# Sequence changes in a minibinder against a nitrate ABC transporter ATPase

Target, a nitrate ABC transporter ATPase from the Terrabacteria group (possibly a single domain): MSNIKVEKVFKRFVRRGQMTDALRDVNLEFKQGTFVSLIGPSGCGKSTLLRIIGGLMEASEGMISVGGQTPQQAQAAKQFGFVPQAPALFPWRTVLENMNLPFEVNRKAGINLSDREDPVELLQSVGLGDFIHAYAKELSGGMQQRVGIARAFGSGAPILLMDEPFSALDEITREMISYQLLNIWETHQKTVIFVTHSLREAVLLSDKVVVMSSRPGRISQVIDIDLPRPRTPDIEDSDEFHHYVSLIRGQLRERWG

Starting binder, 63 residues: MAFSEEQAEKLLKALALIAGRNADKVKATETFKRLKRRVVKYSAKGDVAAFKQTDAEYIEFVN

Predicted complex (target, then binder):
């Protein structure tokens, strides 16, 4: 597994004839096997940073090392599993057939199949054992995202990149899927970078929360979340949980002014 | 169920990301535009064989 080091990263876009700074002087490190959330106001470059780390977009300046490789080299070596905001299921494939997708794409990268985990066991771990032969249209949005999460964990990639994967889900579903993500993560311990707008998700899931400010996107603070693992629902009622939420909320408000 | 053009684009862009491809570059290709039209067309017809061909072509395209 690989540490990720982000050094002096800038990103600029040309938009409607204007050049804008999306990210300015971003410096971060992601330790192997940790769960790290990115949180900040809309448009602060969270998804942009995630895509640059994943080799899906180039930085304008700076360097990123993924276990000694560039993001592009790491991407070509299948080091990343990506969970997009919208569920990415082929509607003409069963759930089980959709689990196979990472092993069918980018075959020229030489995926190591010897480490493939049983997709049925992965689906069971996210509560979908009875839906293995279902099609996407037979699943709620939350169920479809659980397939995407299980698929990413089963891909063999040591680093998972998740871009607001729960944003379209209702509050009860978000609560349930958060614990299913924790459950599957506890048994696989992959490096996770998780983009969210939710303070609850950031504190509940993460070892570290990275607070970003906008205009331009910058790192405001990195907060260590020292809550015990495994994290169970009763932890959300604890004073310490609420203190982390309040701390992060305060940092976000300071950056608005 | 029938896909709108917008829904087909959203699906194919998301799958490009899973394949580790730059979705904006992939979206600009004639191959992507052709396969998007096929998703719309074949979803409206419910033609399983045509879907399977589109799936295979898209998988080959992102490889």
């Amino acid at each position: 597994m690989s540490n990720i080091k982000v050094e002096k990263v800038f990103k600029r876009f040309v938009r409607r004839g204007q050049m804008t700074d999306a990210l300015r002087d971003v410096n971060l490190e992601f330790k192997q096997g940790t769960f790290v959330s990115l949180i900040g106001p809309s448009g602060c470059g969270k998804s942009t940073l995630l895509r640059i780390i994943g080799g899906l977009m180039e930085a304008s300046e700076g360097m990123i090392s993924v276990g000694g490789q560039t993001p592009q080299q790491a991407q070509a070596a299948k080091q990343f599993g990506f969970v997009p905001q919208a569920p990415a299921l082929f509607p003409w494939r069963t759930v089980l057939e959709n689990m196979n997708l990472p092993f069918e794409v980018n075959r020229k990268a030489g995926i190591n199949l010897s480490d493939r985990e049983d997709p049925v066991e992965l689906l069971q771990s996210v509560g979908l054992g009875d839906f293995i032969h279902a099609y996407a249209k037979e699943l709620s949005g939350g169920m479809q995202q659980r397939v995407g999460i299980a698929r990413a964990f089963g891909s063999g990639a040591p680093i998972l990149l998740m871009d607001e994967p729960f944003s379209a889900l209702d509050e009860i579903t978000r609560e349930m899927i958060s614990y299913q993500l924790l459950n599957i993560w506890e048994t696989h311990q992959k490096t996770v970078i998780f983009v969210t707008h939710s303070l609850r998700e950031a504190v509940l899931l993460s070892d570290k929360v990275v607070v970003m400010s906008s205009r331009p996107g910058r790192i405001s603070q990195v907060i260590d979340i020292d809550l015990p693992r495994p994290r169970t629902p009763d932890i959300e009622d604890s004073d310490e949980f609420h203190h982390y939420v309040s701390l992060i909320r305060g940092q976000l408000r300071e950056r608005w002014g | 169920m029938a896909f709108s053009e917008e829904q087909a684009e959203k699906l194919l862009k998301a799958l490009a990301l899973i394949a580790g491809r730059n979705a904006d570059k992939v979206k600009a290709t004639e191959t992507f535009k052709r396969l998007k039209r096929r998703v719309v067309k074949y979803s409206a017809k419910g033609d399983v064989a045509a879907f399977k061909q589109t799936d295979a072509e898209y998988i080959e395209f992102v490889n």

The site combined hydrophobic target residues, including Phe82, Ala88, Phe90, Trp92 and Val105, with the basic Arg93 and Arg107. Binder helix 1 lay along target residues from Phe82 to Pro91, and the following loop reached target Leu56 and Gln75. Helix 4 and the binder's C-terminus covered target Phe90, Trp92, Arg93 and the stretch from Glu104 to Arg107.

All structures and outcomes here were computed, and none was tested experimentally. Each mutant was made from, and compared with, the best design up to that point, called the working design.

## Phenylalanine 51 to valine

Carrying phenylalanine 51 to valine, the binder was predicted to bind about as well as the working design. Both side chains rested against target Trp92 from helix 4, suggesting that this contact did not need an aromatic ring. The change was not kept.

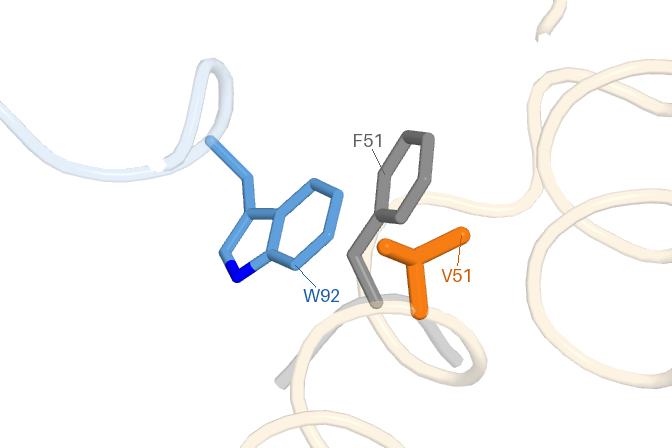
Phenylalanine 51 to valine beside target Trp92, with the old side chain gray, the new one orange and the target residue blue. Here and below, any dashes link polar atoms that lie close in one sampled model; only those that persist from model to model count as bonds in the text.

## Leucine 15 to phenylalanine

The leucine 15 to phenylalanine mutant was expected to bind about as strongly as the working design. In helix 1, leucine touched target Ala88 and Phe90, and the larger ring also reached Leu89 and Leu101. The extra hydrophobic contact brought no evident benefit, and leucine stayed.

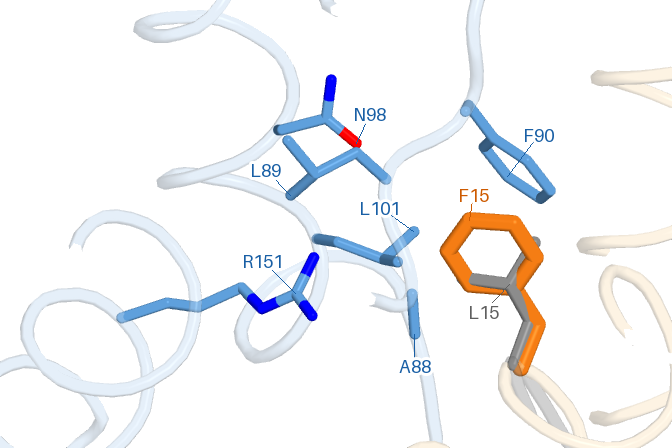
Leucine 15 to phenylalanine among target Ala88, Leu89, Phe90 and Leu101.

## Asparagine 63 to tyrosine

With asparagine 63 changed to tyrosine, the design was a weaker binder in the prediction. The terminal asparagine had hydrogen-bonded to the target backbone at Glu104, Asn106 and Arg107, whereas tyrosine only leaned on Arg107 and Lys108. A compact amide probably suited these backbone groups better, and asparagine was retained.

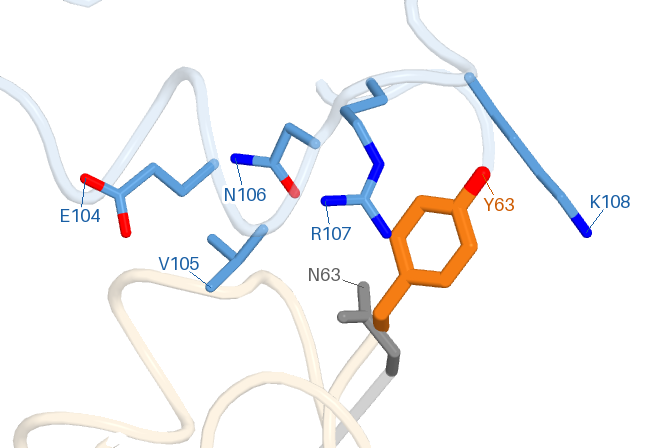
Asparagine 63 to tyrosine beside target Glu104 through Lys108.

## Alanine 14 to glycine

For alanine 14 to glycine, the result was a predicted gain in binding. Alanine had pressed against target Pro84 and Ala88, which glycine only grazed. Binder Leu17, Ile18 and Val48 gained contacts with target Arg51, Leu101 and Trp92, respectively, while hydrogen bonds to target Gln75 and Trp92 disappeared. Glycine usually destabilizes a helix, but removing the methyl may have let helix 1 settle more favorably. This mutant became the working design.

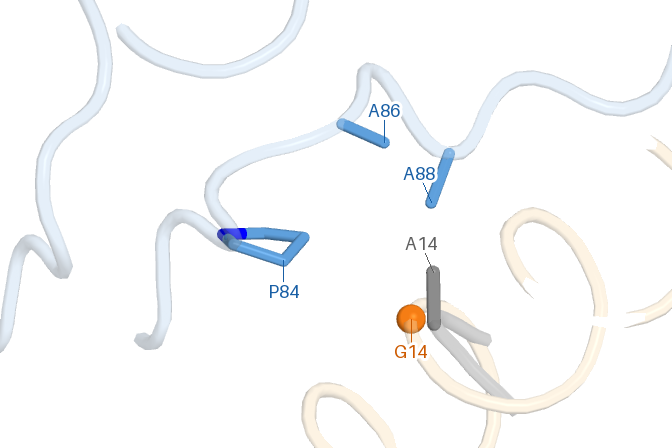
Alanine 14 to glycine facing target Pro84, Ala86 and Ala88.

## Glycine 20 to glutamine

Following glycine 20 to glutamine, the target was predicted to be bound less well. The loop glycine had only brushed target Leu56 and Gln75. Glutamine reached target Lys78 and Phe80 and added hydrogen bonds, but binder Leu17 and Ile18 lost their contacts with target Arg51 and Pro84. A side chain here may have shifted the end of helix 1, and the change was dropped.

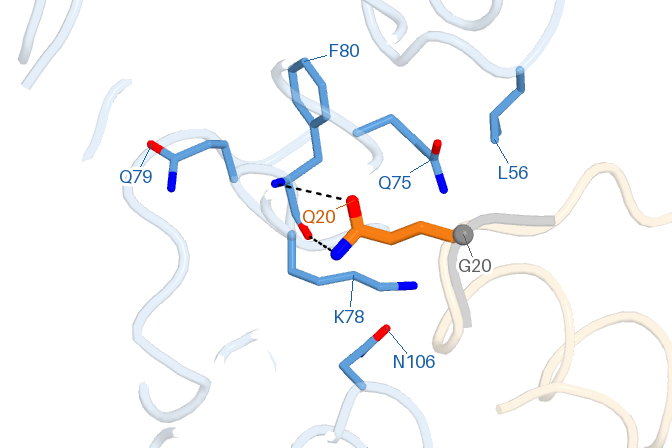
Glycine 20 to glutamine near target Gln75, Lys78 and Phe80.

## Leucine 17 to tryptophan and lysine 52 to aspartate

Carrying leucine 17 to tryptophan and lysine 52 to aspartate, the binder was modelled as binding worse. Tryptophan kept target Arg51 but traded Phe82 for target Leu56, Pro84 and Asp163. In helix 4, the short aspartate lost lysine's contact with target Trp92. Either change could have been responsible, and neither was kept.

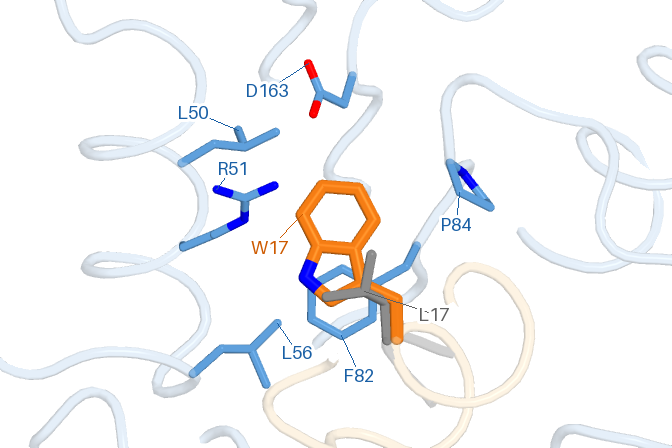
Leucine 17 to tryptophan among target Arg51, Leu56, Phe82, Pro84 and Asp163.

## Glycine 20 to leucine

The glycine 20 to leucine mutant was expected to bind less strongly. Leucine lay against target Gln75, Lys78 and Phe80, but as with glutamine, binder Leu17 lost target Arg51 and binder Asn63 lost its hydrogen bond to target Asn106. Since polar and nonpolar replacements both fared worse, glycine's small size or backbone freedom probably mattered. Glycine stayed.

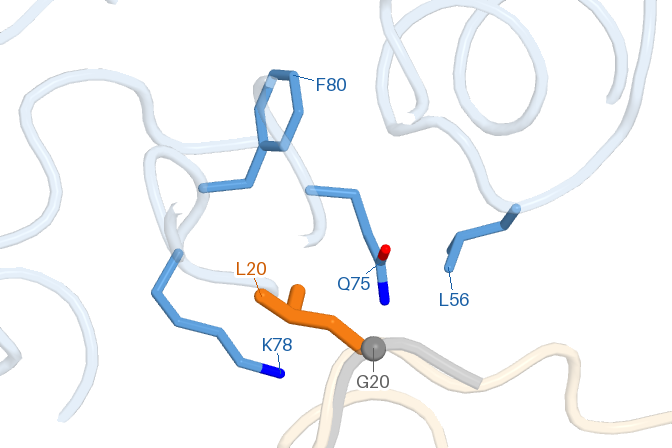
Glycine 20 to leucine near target Leu56, Gln75, Lys78 and Phe80.

## Leucine 17 to tyrosine

With leucine 17 changed to tyrosine, the design was predicted to be a weaker binder. Tyrosine hydrogen-bonded to target Arg51 and touched target Leu56 but, like tryptophan, gave up Phe82. Leucine's branched shape may have fitted against that ring better, and it was retained.

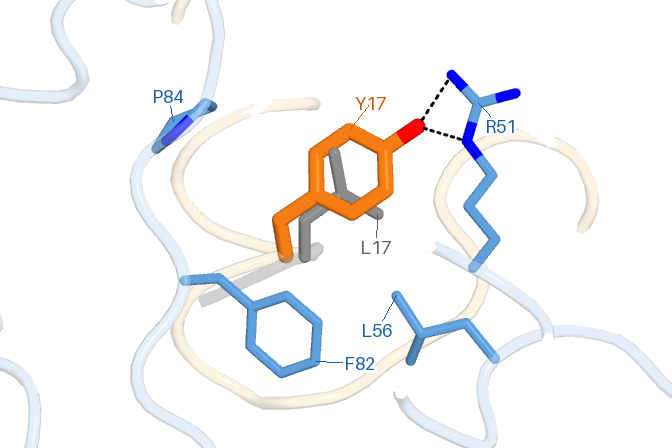
Leucine 17 to tyrosine among target Arg51, Leu56, Phe82 and Pro84.

## Asparagine 22 to aspartate

For asparagine 22 to aspartate, computed binding was roughly level with the working design. The loop asparagine had hydrogen-bonded to the backbone of target Leu56, whereas aspartate, which lacks the amide donor, hardly met that residue. The bond appeared dispensable, but the change was not adopted.

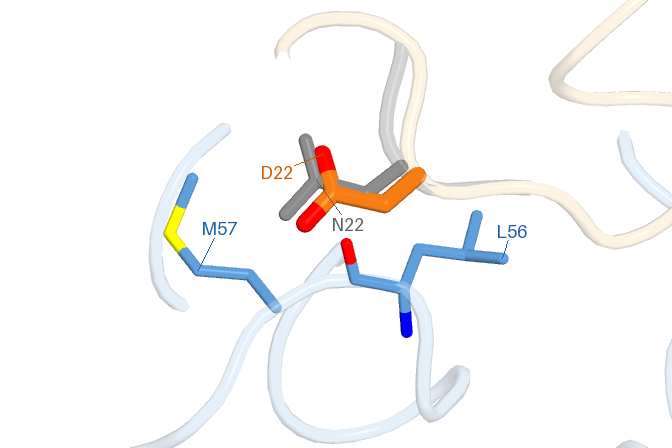
Asparagine 22 to aspartate beside target Leu56 and Met57.

## Glycine 20 to lysine and phenylalanine 51 to valine

Following glycine 20 to lysine and phenylalanine 51 to valine, the target was predicted to be bound far worse. The binder could not be placed reliably, so no contacts explained the loss. The earlier single changes pointed to lysine as the likelier cause, although valine had been tried alone only in the starting design. Both were discarded.

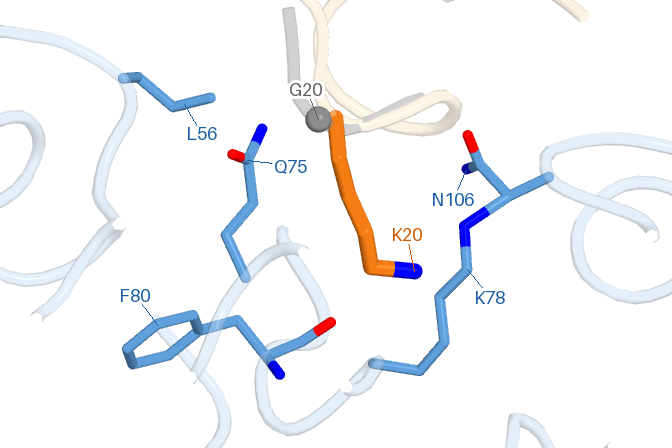
Glycine 20 to lysine with target Leu56, Gln75, Lys78 and Phe80.

## Leucine 11 to arginine

Carrying leucine 11 to arginine, the binder was predicted to bind worse. Leucine in helix 1 had nestled against target Ala88 and Leu89, while arginine instead hydrogen-bonded to target Gln144. That polar contact probably did not repay the lost hydrophobic packing, and leucine stayed.

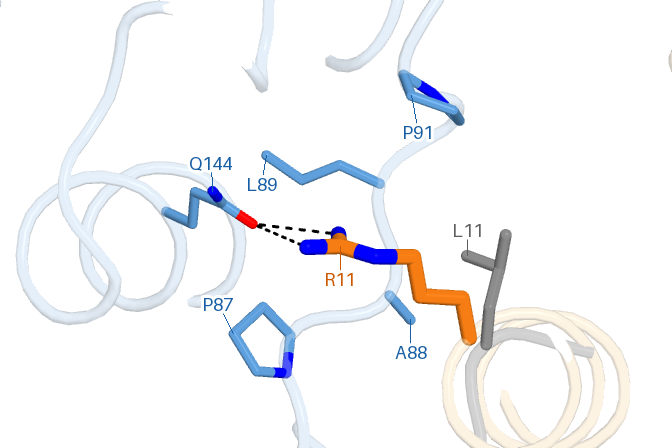
Leucine 11 to arginine near target Ala88, Leu89 and Gln144.

## Lysine 13 to glutamate and leucine 15 to valine

The mutant combining lysine 13 to glutamate with leucine 15 to valine was expected to bind more strongly. Lysine had made no consistent target contact, while glutamate came just within reach of target Arg51, offering it an opposite charge. Valine kept target Phe90 and exchanged Ala88 for Leu101, and binder Ile59 and Val62 gained contact with target Val105. Charge, fit or both may have helped, and the pair entered the working design.

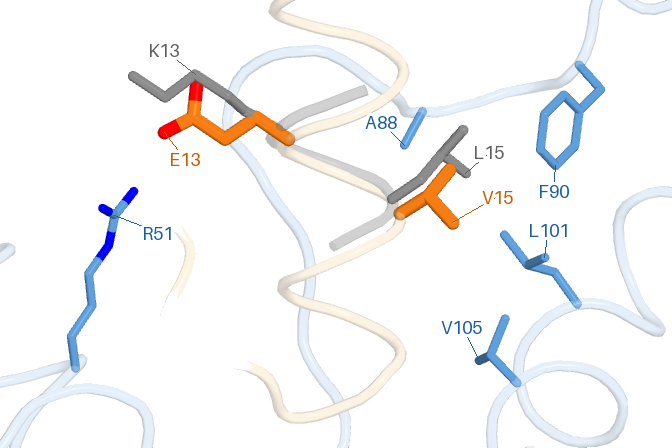
Lysine 13 to glutamate and leucine 15 to valine with target Arg51, Ala88, Phe90 and Leu101.

## Valine 15 to methionine and valine 62 to glutamate

With valine 15 changed to methionine and valine 62 to glutamate, the design was modelled as a weaker binder. Methionine added target Ala88 and Leu89 to valine's contacts. Glutamate in helix 4 stayed against target Val105 and gained a main-chain hydrogen bond to Asn106. Extra bulk or a charge beside a nonpolar residue could have been costly, but the two effects were not separated. Both valines stayed.

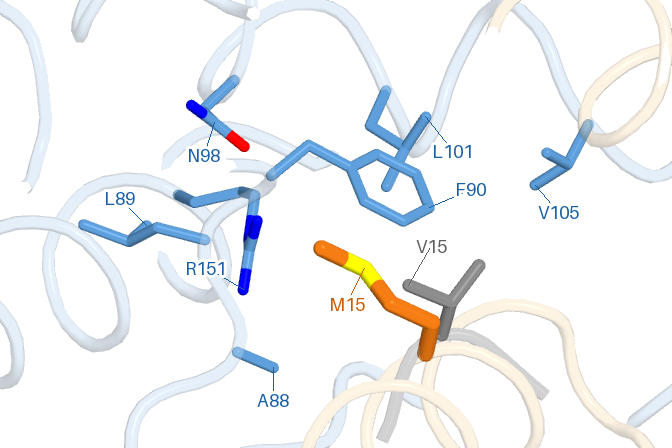
Valine 15 to methionine among target Ala88, Leu89, Phe90 and Leu101.

## Phenylalanine 51 to leucine

For phenylalanine 51 to leucine, the computed result was a gain in binding. Leucine released target Pro91 but kept Trp92. One helical turn away, binder Asp55 regained its packing and hydrogen bond with Trp92 and its salt bridge to target Arg93. Leucine may have left room for that arrangement, though smaller size alone was an incomplete explanation, since valine had brought no gain in the starting design. The change was carried forward.

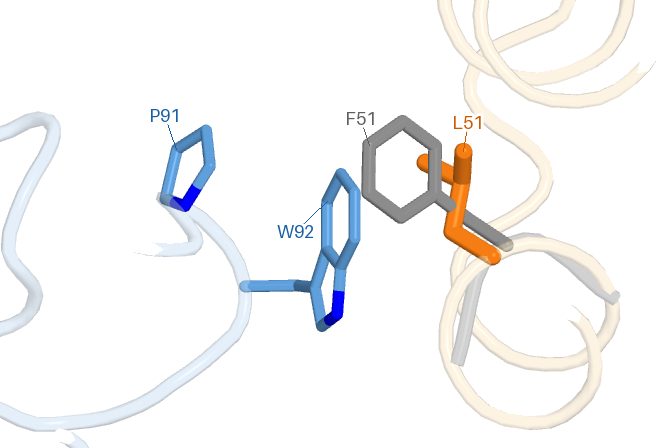
Phenylalanine 51 to leucine beside target Pro91 and Trp92.

## Lysine 10 to arginine and aspartate 55 to methionine

Following lysine 10 to arginine and aspartate 55 to methionine, the target was predicted to be bound about as well as before. Arginine preserved the helix 1 contact with target Ala86. Methionine still covered target Phe90 and Trp92 but lost aspartate's hydrogen bond and salt bridge. Nonpolar packing or the arginine may have compensated. Neither change was kept.

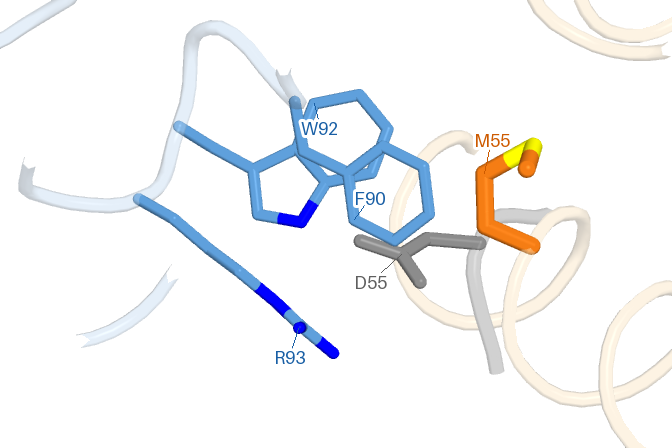
Aspartate 55 to methionine facing target Phe90, Trp92 and Arg93.

## Leucine 11 to isoleucine and alanine 19 to arginine

Carrying leucine 11 to isoleucine and alanine 19 to arginine, the binder was expected to bind worse. Isoleucine kept target Phe90 but left Ala88 and Leu89 for Pro91. Arginine, at the end of helix 1, hydrogen-bonded to the backbone of target Val105 but put a positive charge near target Lys78, to which alanine's backbone had bonded. Altered packing and repulsion were both plausible causes, and the pair was dropped.

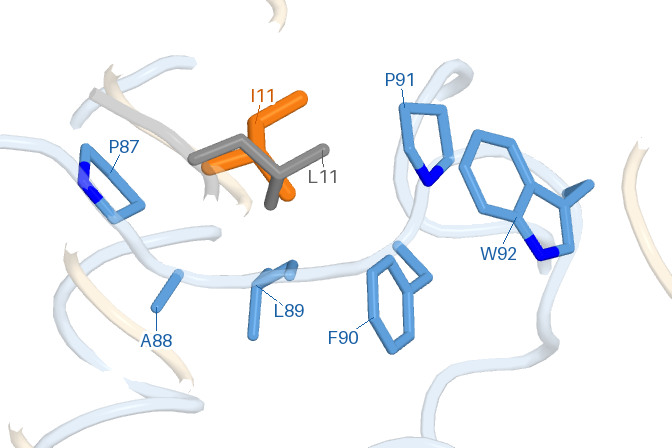
Leucine 11 to isoleucine among target Ala88, Leu89, Phe90 and Pro91.

## Arginine 21 to leucine

The arginine 21 to leucine mutant was predicted to bind about as strongly as the working design. Either loop residue only skimmed target Leu56, which probably explained why removing the charge mattered little. Arginine stayed.

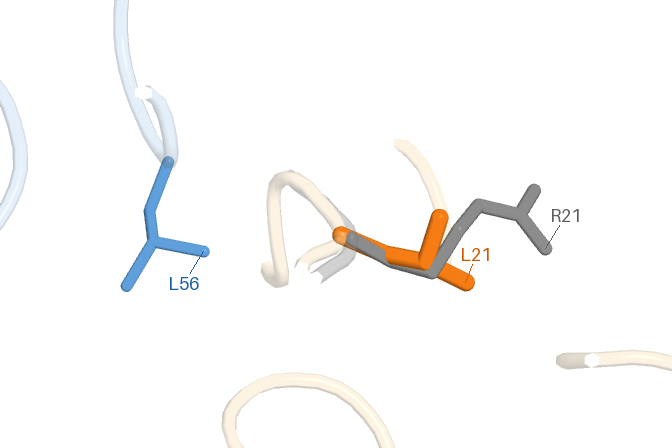
Arginine 21 to leucine near target Leu56.

## The best design

The best design overall was the working design that resulted from phenylalanine 51 to leucine: MAFSEEQAEKLLEGVALIAGRNADKVKATETFKRLKRRVVKYSAKGDVAALKQTDAEYIEFVN

It also carried alanine 14 to glycine, lysine 13 to glutamate and leucine 15 to valine. It was predicted to bind far better than the start, with a confidently modelled interface in which binder Glu13 formed a salt bridge to target Arg51.

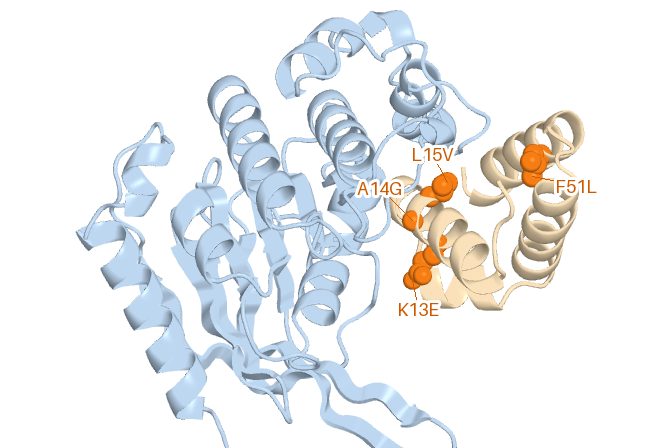
The final complex, with the target pale blue, the binder pale orange and side chains that differ from the start as orange spheres.

## What this target wanted from a binder

Along binder helix 1, the predictions favored aliphatic side chains: Leu11 against target Ala88 through Phe90, Val15 against target Phe90 and Leu101, and Leu17 against target Phe82. They preferred glycine at binder positions 14 and 20. Binder Glu13 complemented target Arg51, though its benefit was seen only together with Val15.

On helix 4, they favored binder Leu51 against target Trp92. Binder position 55 covered target Phe90 and Trp92 as aspartate or, alongside Arg10, as methionine. Binder Ile59 and Val62 gave target Val105 nonpolar partners, while binder Glu60 and Asn63 engaged the charge and backbone of target Arg107, respectively.

The predictions argued against large side chains at binder position 20, tyrosine at 17 or 63, and arginine at 11. Tryptophan at 17 and arginine at 19 were also suspect, but appeared only in paired changes. Added contacts alone were a poor guide, since every change that was kept made its side chain smaller.